Interviewer: The target is a peptidyl-prolyl cis-trans isomerase from Hyphomicrobiales: MTEVKNGDVVRMHYTAKLADGSVIDSSEGRQPLEFKVGAGKVIAGLDRQIAGMAIGETNTVTIPADEAYGPRDDTKVQIIPRSAVPEDVEVGTRLQHTASDGRQTAVTVTRVENEQVTVDTNHPLAGQDLVVDVTVVEILRP

The starting binder is a nanobody: QVQLQESGGGLVQAGGSLRLSCAASGSDLFFYGMGWYRQAPGKQREFVAISGLLGPEYAGSVKGRFTISRDNAKNTVYLQMNSLEPEDTAVYYCNVRTLNKDYWGQGTQVTVSA

Here is the predicted structure of the unmutated complex.
Amino acid sequence: MTEVKNGDVVRMHYTAKLADGSVIDSSEGRQPLEFKVGAGKVIAGLDRQIAGMAIGETNTVTIPADEAYGPRDDTKVQIIPRSAVPEDVEVGTRLQHTASDGRQTAVTVTRVENEQVTVDTNHPLAGQDLVVDVTVVEILRP
Amino acid sequence: QVQLQESGGGLVQAGGSLRLSCAASGSDLFFYGMGWYRQAPGKQREFVAISGLLGPEYAGSVKGRFTISRDNAKNTVYLQMNSLEPEDTAVYYCNVRTLNKDYWGQGTQVTVSA
């Protein structure tokens, strides 16, 4: 039985989910993800967990947040004046914010009060583990 | 909302190179994937490359010739297209993927002459 080894080029289908089972992305309807195992070409949590899999085998791998989009940064949660946002904002509203250096960032409104709103500029996947179902479809030995 | 501005298309001889750019702006800038599709006349839109959730992915027909890269600070994705062939002639569309929905650019023409 042919199994994945470090240095192989593999092709695999995936379904990436959050810990609660919500699907974020899937290779269904696209070509399989292809990469050289152990070469740092994909997220490290995936790269280090697939050796030993056979063609057709499905496995579930967990990619810790620090090997995905990183931890949440509490300093990216800020309180700004209510006047700095549109009047119709609600919790969950996503806004474009121009940083002091002129860069544009997306923010999520997490609290709305009379005089102020709380915004969060963390990536939505920051602090999230990814749970990825993978199926090896092909092993290409160099 | 996300607006996408592609640039870098044009006319090039076979064997040549082009670099496409797609800059994203707007209110929903949490991208987990940025990439490119293309559509030749009379054909369906086909996948080219994406800087995706787990890593870069390429269509088989462009692998080894095209390289995708991304500048997250500028919300911009690039496609370096080398060793271009007449079969690469198409309108190239920027695609960005957010947790809410996918967004598409207006497209940029790439024409590869023999």
């Amino acid at each position: 039985m042919t199994e994945v080894k470090n240095g192989d080029v593999v092709r695999m289908h995936y379904t990436a989910k959050l810990a609660d089972g919500s699907v974020i992305d899937s290779s269904e309807g696209r070509q399989p993800l292809e990469f050289k195992v152990g070469a740092g070409k994909v997220i490290a949590g995936l790269d280090r967990q697939i050796a030993g899999m056979a063609i057709g085998e499905t496995n579930t791998v967990t990619i810790p947040a620090d090997e995905a989009y990183g931890p949440r940064d509490d300093t990216k949660v800020q309180i700004i004046p209510r006047s700095a946002v549109p009047e119709d904002v609600e919790v969950g509203t996503r806004l474009q914010h121009t940083a002091s250096d002129g860069r544009q960032t997306a923010v999520t409104v997490t609290r709305v009060e009379n005089e102020q709103v709380t915004v969060d500029t963390n990536h939505p996947l920051a602090g999230q583990d990814l749970v990825v179902d993978v199926t090896v479809v092909e092993i290409l030995r160099p | 909302q996300v607006q996408l501005q592609e640039s870098g298309g044009g006319l090039v001889q076979a064997g040549g190179s082009l670099r496409l750019s797609c800059a994203a702006s707007g209110s929903d800038l949490f991208f987990y994937g940025m990439g490119w599709y293309r559509q030749a006349p009379g054909k369906q839109r086909e996948f080219v490359a994406i800087s995706g959730l787990l890593g870069p992915e390429y269509a088989g027909s462009v692998k080894g010739r095209f390289t995708i890269s991304r500048d997250n600070a500028k919300n911009t994705v690039y496609l370096q297209m080398n060793s271009l062939e007449p079969e690469d002639t198409a309108v190239y569309y920027c695609n960005v993927r957010t947790l809410n929905k996918d967004y598409w650019g207006q497209g940029t023409q790439v024409t590869v002459s023999a």

Where do they meet?

Designer: The binder's CDR2 loop sits against a hydrophobic patch formed by target Tyr14, Ile24, Leu33, Tyr69 and Val132, with the charged Asp25 and Arg30 alongside. CDR1 reaches toward target Arg94, His123 and Pro124. Numbering runs sequentially along each chain, without an antibody scheme. Every structure and outcome here is a computed prediction, and nothing is measured in a lab.

Interviewer: What does G26E+L29E do in CDR1?

Designer: It ranks worse than the start. Binder Gly26 originally makes a backbone hydrogen bond to target Gln96, while Leu29 rests against target Gln96 and Ala106. Two negative charges may suit that surface poorly, but the variant has no reliable pose to check.

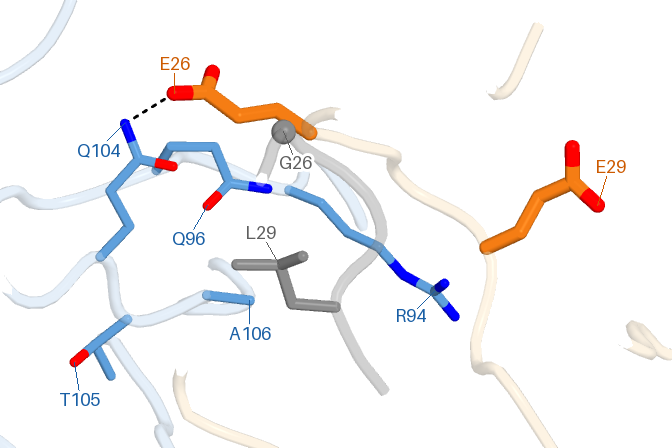
G26E+L29E near target Gln96 and Ala106, with old side chains gray, new ones orange and target residues blue. Each close-up shows one of several predicted models, with close polar atoms joined by dashes; a bond that most other predictions lack is treated as absent in the text.

Interviewer: And F30V+L54A?

Designer: Predicted binding is far weaker. In the starting binder, Phe30 lies against target Arg94, His123 and Pro124, and Leu54 nestles among target Tyr14, Leu33 and Val132. Shrinking both probably leaves hydrophobic surface uncovered.

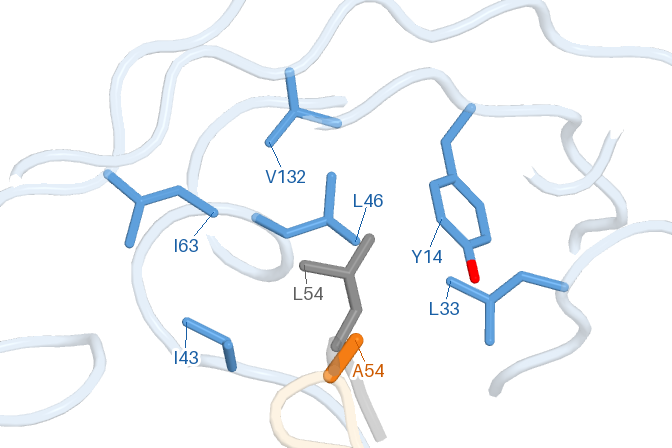
L54A, overlaid on the earlier pose, near target Tyr14, Leu33 and Val132.

Interviewer: What about L54S+L99F?

Designer: That ranks far worse. A small, polar serine seems a poor match for binder Leu54's greasy pocket. Leu99, in CDR3, only grazes target Ile24 and Pro124, though its replacement could contribute.

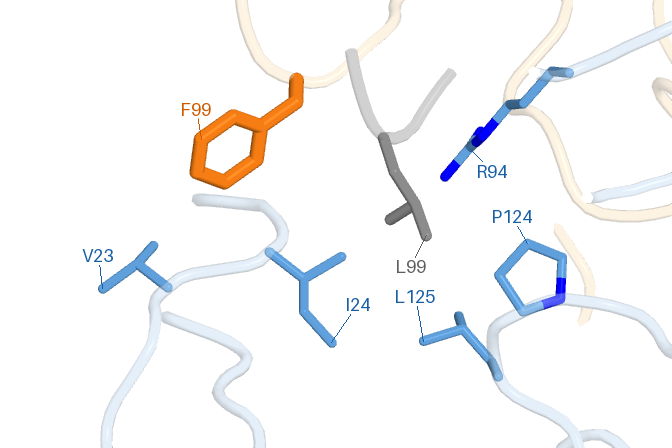
L99F, overlaid on the earlier pose, near target Ile24 and Pro124.

Interviewer: How does F30M+E57F fare?

Designer: Predicted affinity is much lower. Glu57, in CDR2, hydrogen-bonds to target Tyr14 and forms a salt bridge with target Arg30. Phenylalanine can do neither, and methionine also takes the aromatic ring from binder position 30.

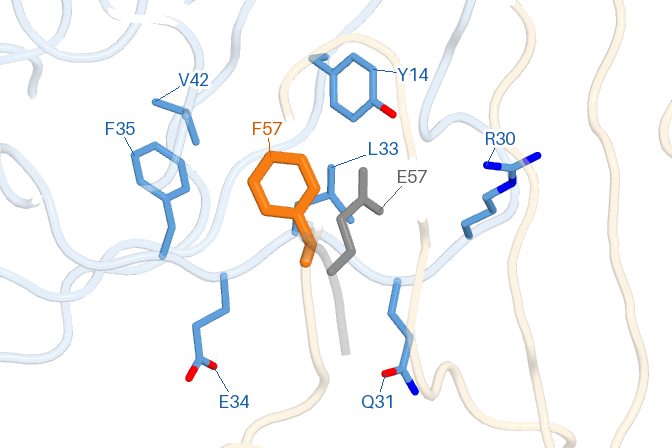
E57F beside target Tyr14, Arg30 and Leu33.

Interviewer: What happens with L54F+N100F?

Designer: By the model, it is far less likely to bind. Phenylalanine keeps binder position 54 hydrophobic, so the trouble may be its size or shape. Asn100, in CDR3, has no stable target contact to lose, but its mutation cannot be excluded.

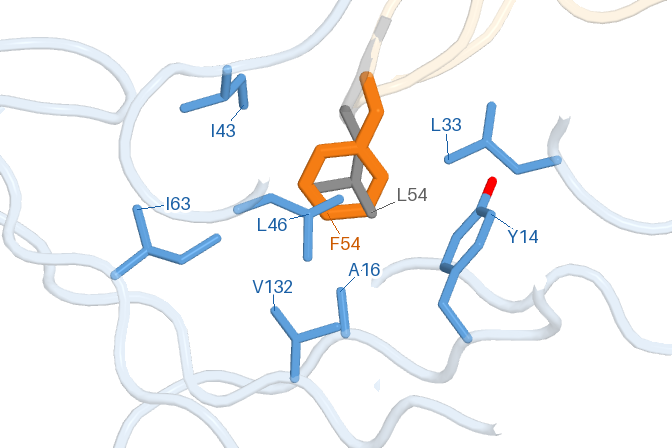
L54F among target Tyr14, Leu33, Ile43 and Val132.

Interviewer: And L53F+N100Y?

Designer: It is expected to hurt badly. Binder Leu53 fits against target Ile24 and Tyr69, where a rigid ring may be too bulky. The accompanying change at binder Asn100 again clouds the cause.

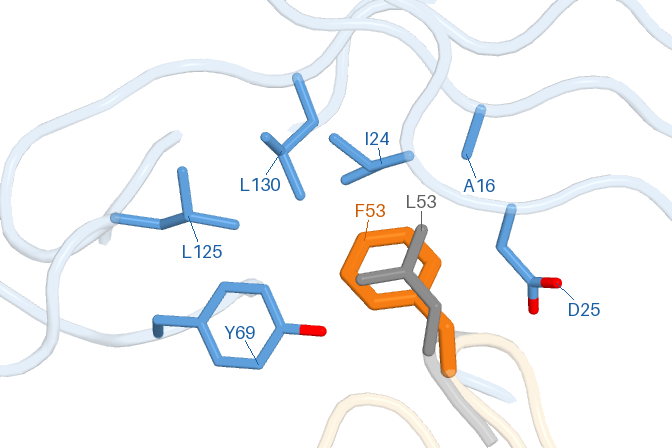
L53F near target Ile24, Asp25 and Tyr69.

Interviewer: Where does G26V+Y32F land?

Designer: It ranks worse. Binder Tyr32 hydrogen-bonds to the backbone of target Ile24, and phenylalanine lacks the hydroxyl for that. Valine could also restrict the flexible binder backbone at Gly26. Either might be responsible.

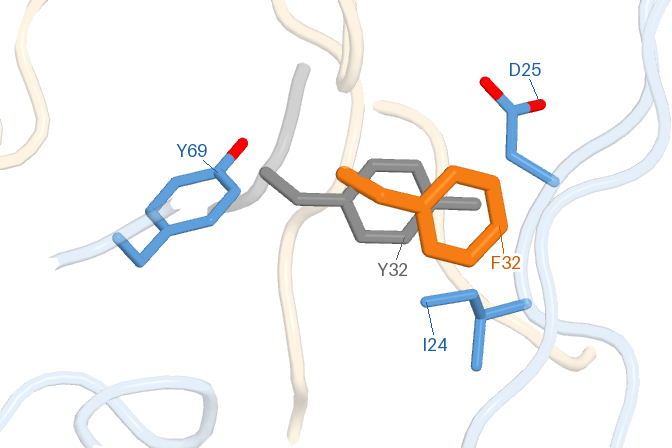
Y32F near target Ile24, Asp25 and Tyr69.

Interviewer: What does L53I+G55S do in CDR2?

Designer: Predicted binding weakens. Isoleucine moves the side chain's branch point beside target Ile24 and Tyr69, while serine adds a polar group where binder Gly55 just brushes target Lys41. Without a dependable pose, the cause stays unclear.

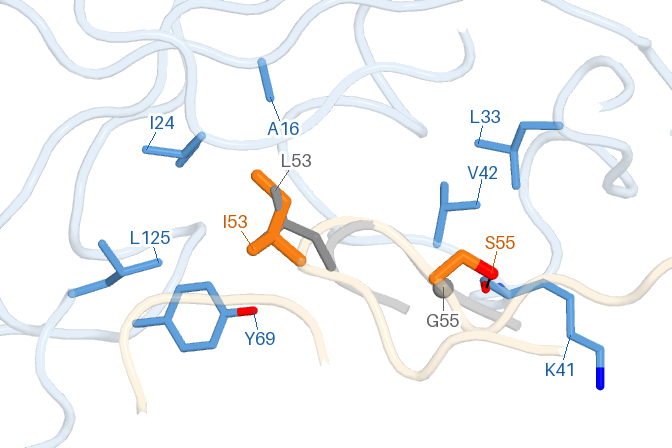
L53I+G55S near target Ile24, Lys41, Val42 and Tyr69.

Interviewer: How about F30Y+E57Q?

Designer: The pair is expected to hurt. Glutamine can still form hydrogen bonds but lacks the charge that pairs binder Glu57 with target Arg30. That is a plausible cause, although binder position 30 also gains a hydroxyl near target His123.

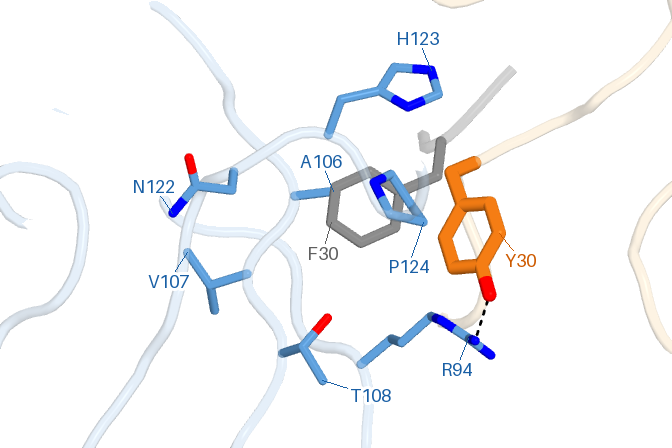
F30Y near target Arg94, His123 and Pro124.

Interviewer: And E57P+L99G?

Designer: It ranks worse, so the starting design remains the incumbent. Proline removes the carboxylate that engages target Tyr14 and Arg30, and may distort CDR2. Glycine gives up little direct contact but could loosen CDR3.

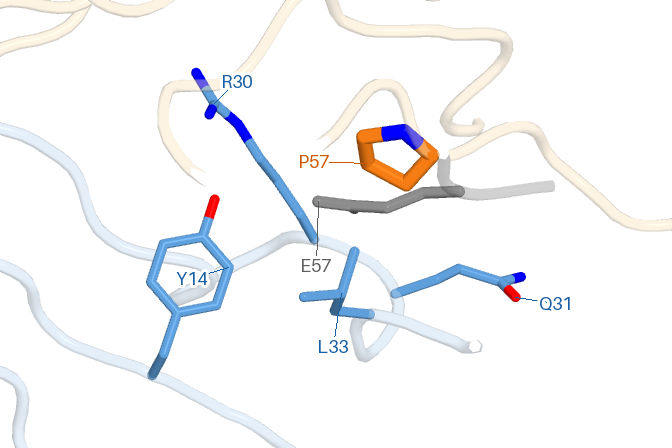
E57P near target Tyr14, Arg30 and Leu33.

Interviewer: What comes of L29T+L53V?

Designer: Predicted affinity is higher, making this the incumbent. Binder Val53 sits against target Ile24 and Asp25, and its backbone hydrogen-bonds to target Tyr69. Binder Thr29 gives up leucine's contacts and only skims target Arg94.

Elsewhere, binder Phe47 and Ile50 now meet target Arg30, and Leu54 adds packing against target Ile43, while binder Tyr32 loses its hydrogen bond and its contact with target Asp25. The smaller valine may let CDR2 settle more snugly, though the credit belongs to the pair.

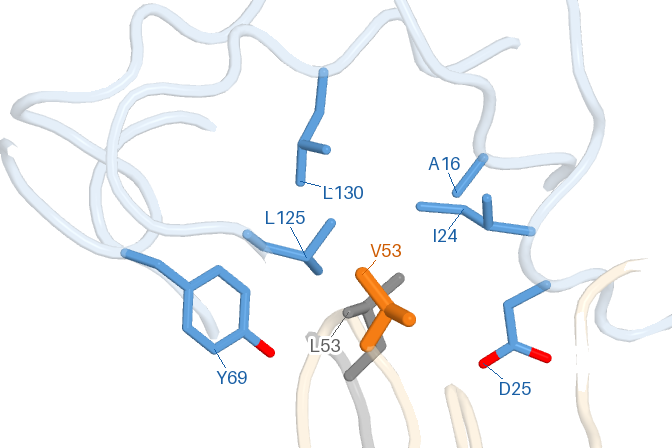
L53V near target Ile24, Asp25 and Tyr69.

Interviewer: From there, what does D28N+G55A do?

Designer: It ranks better, and both mutations carry forward. Binder Asp28 scarcely reaches target Arg94, whereas Asn28 rests on target Thr93. Binder Ala55 supplies a methyl group against the hydrophobic target Val42, which glycine cannot. Either contact could explain the gain.

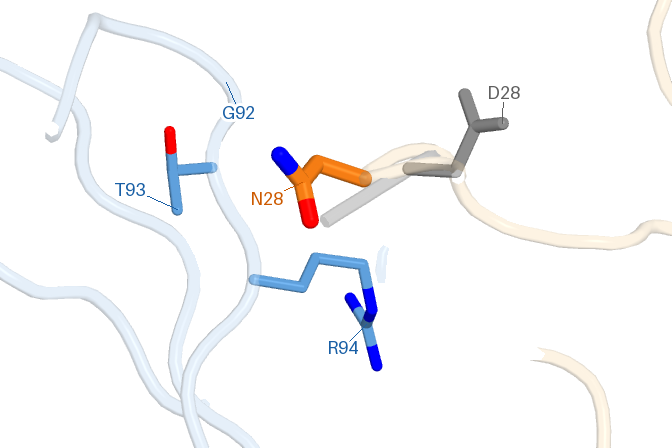
D28N near target Gly92, Thr93 and Arg94.

Interviewer: And L54R+A55S?

Designer: Predicted binding is far weaker than the incumbent's. Binder Leu54 is surrounded by target Tyr14, Leu33, Ile43, Leu46 and Val132, where burying a long, charged arginine is probably costly. Serine also brings a hydroxyl toward the nonpolar target Val42.

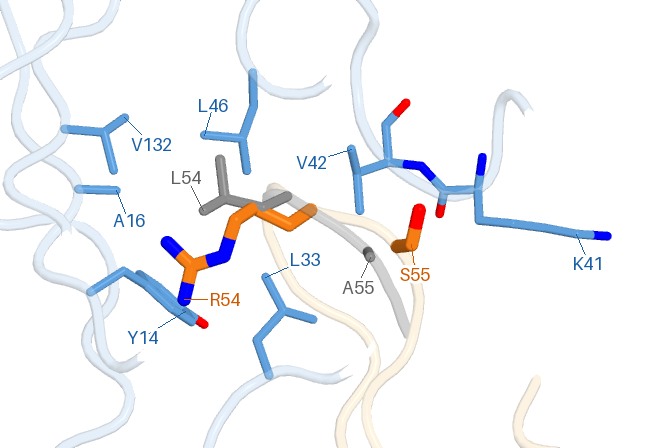
L54R+A55S, overlaid on the earlier pose, near target Tyr14, Leu33, Val42 and Val132.

Interviewer: What about N28S+V53L?

Designer: This variant ranks worse. Binder Ser28 keeps only a glancing contact with target Thr93 and its neighbors. Binder Leu53 retains valine's contacts and adds packing on target Tyr69, so contacts alone show no fault there. Both the loosened CDR1 contact and the extra bulk are possible causes.

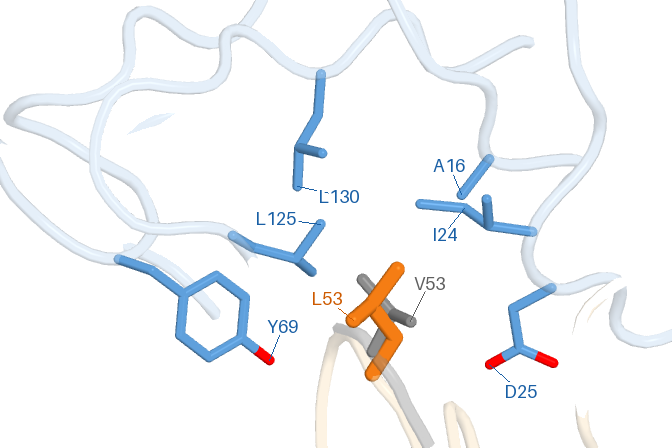
V53L near target Ile24, Asp25, Tyr69 and Leu125.

Interviewer: How does Y32F+G33T fare?

Designer: It is more likely to bind, by the model, and becomes the incumbent. Binder Phe32 lies against target Ile24 and Leu125 just as tyrosine does, and Thr33 reaches target Asp25, where glycine has no lasting contact. The gain comes despite binder Asn28, Val53 and Leu99 losing their packing on target Thr93, Leu125 and Ile24, respectively.

Y32F also appears in the lower-ranked G26V+Y32F. Here its partner differs and the tyrosine's hydrogen bond is already gone, which may make the hydroxyl dispensable.

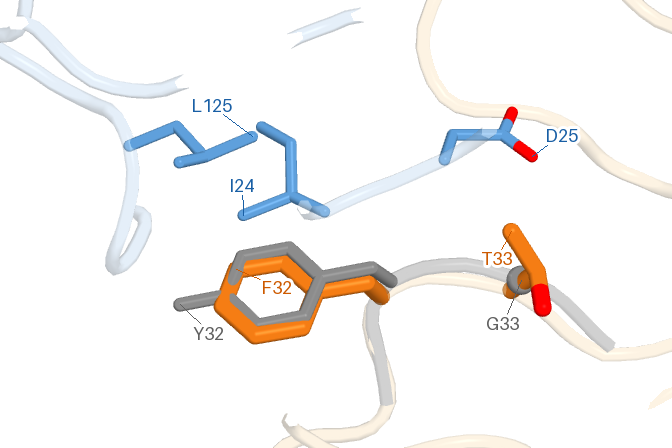
Y32F+G33T near target Ile24, Asp25 and Leu125.

Interviewer: What does L99R+D102E do in CDR3?

Designer: Predicted affinity is about the same, so the incumbent stays. Where leucine only grazes the target, binder Arg99 forms a salt bridge with target Asp20 and touches target Ser22. Binder Asn28 regains target Thr93, and position 102 stays out of steady contact. Perhaps the salt bridge merely repays the cost of stripping water from its charges.

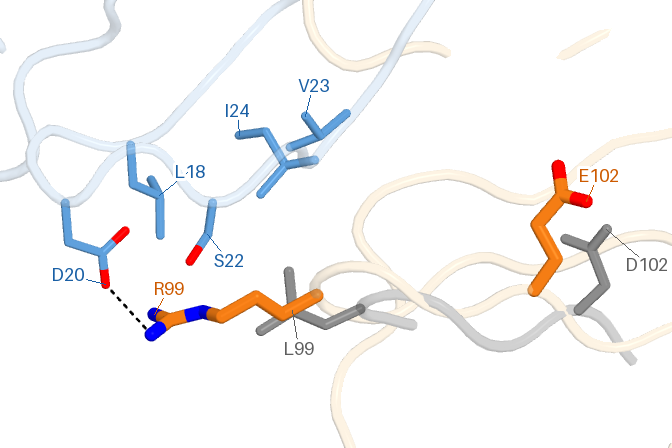
L99R+D102E with target Asp20, Ser22 and Ile24.

Interviewer: And G52L+A59V?

Designer: That ranks far worse. Binder Gly52 lies just within reach of target Asp25 and Tyr69, and Ala59 lightly touches target Gln31. Little contact need not mean spare room: larger side chains may crowd the interface or bend CDR2, though no trustworthy pose shows this.

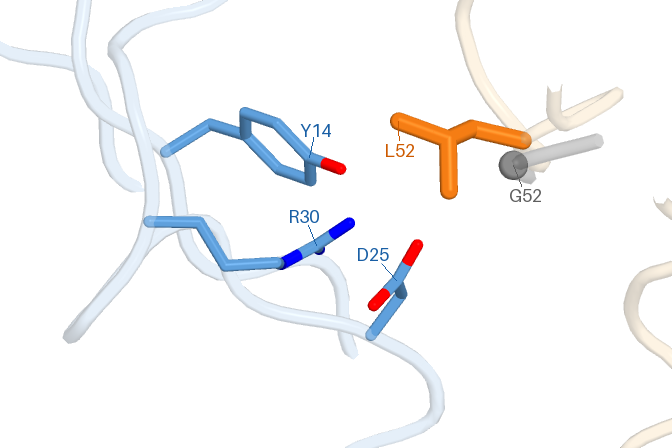
G52L near target Tyr14, Asp25 and Arg30.

Interviewer: What happens with T29P+F30Y?

Designer: Predicted binding is essentially unchanged, and neither mutation is kept. Binder Pro29, like threonine, only skims target Arg94. Binder Tyr30 preserves phenylalanine's contacts, adding target Leu125 and a hydrogen bond to target His123, without evident benefit. Tyrosine seems tolerated here, which points tentatively to E57Q in the earlier F30Y+E57Q result.

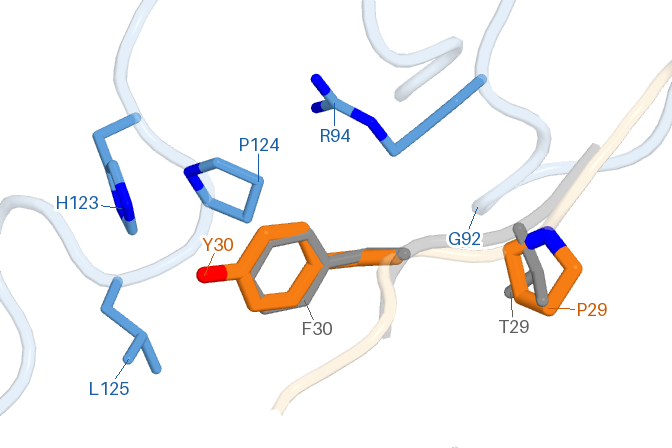
T29P+F30Y near target Arg94, His123, Pro124 and Leu125.

Interviewer: Which design is best overall?

Designer: The one carrying D28N+L29T+Y32F+G33T+L53V+G55A, which ranks far better than the start and has a confidently predicted interface: QVQLQESGGGLVQAGGSLRLSCAASGSNTFFFTMGWYRQAPGKQREFVAISGVLAPEYAGSVKGRFTISRDNAKNTVYLQMNSLEPEDTAVYYCNVRTLNKDYWGQGTQVTVSA

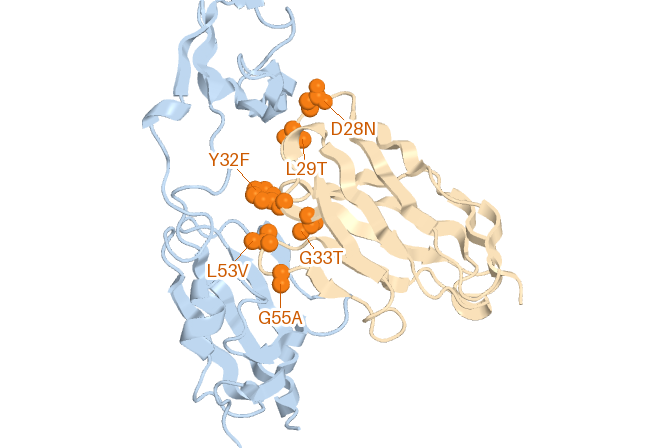
The final complex, with the target pale blue, the binder pale orange and side chains that differ from the start as orange spheres.

Interviewer: What does this target want from a binder?

Designer: The predictions favor a compact, hydrophobic CDR2, although paired mutations make each preference an inference. Binder Leu54 fills the pocket of target Tyr14, Leu33, Ile43 and Val132, with a backbone-to-backbone hydrogen bond to Ile43. Small side chains flank it: Val53 against target Ile24 and Asp25, and Ala55 against target Val42. Binder position 57 favors glutamate, engaging target Tyr14 and Arg30.

In CDR1, they favor aromatic rings at 30 and 32, against target His123 and Ile24 respectively, with Thr33 on target Asp25. Around these, binder Phe47 and Ile50 cover target Arg30, and framework Lys63 pairs with target Glu34.

They disfavor small, polar, charged or aromatic replacements for binder Leu54, added bulk at 52 or 53, and loss of the negative charge at 57. Extra polar contacts from binder positions 30 and 99 bring no clear predicted gain.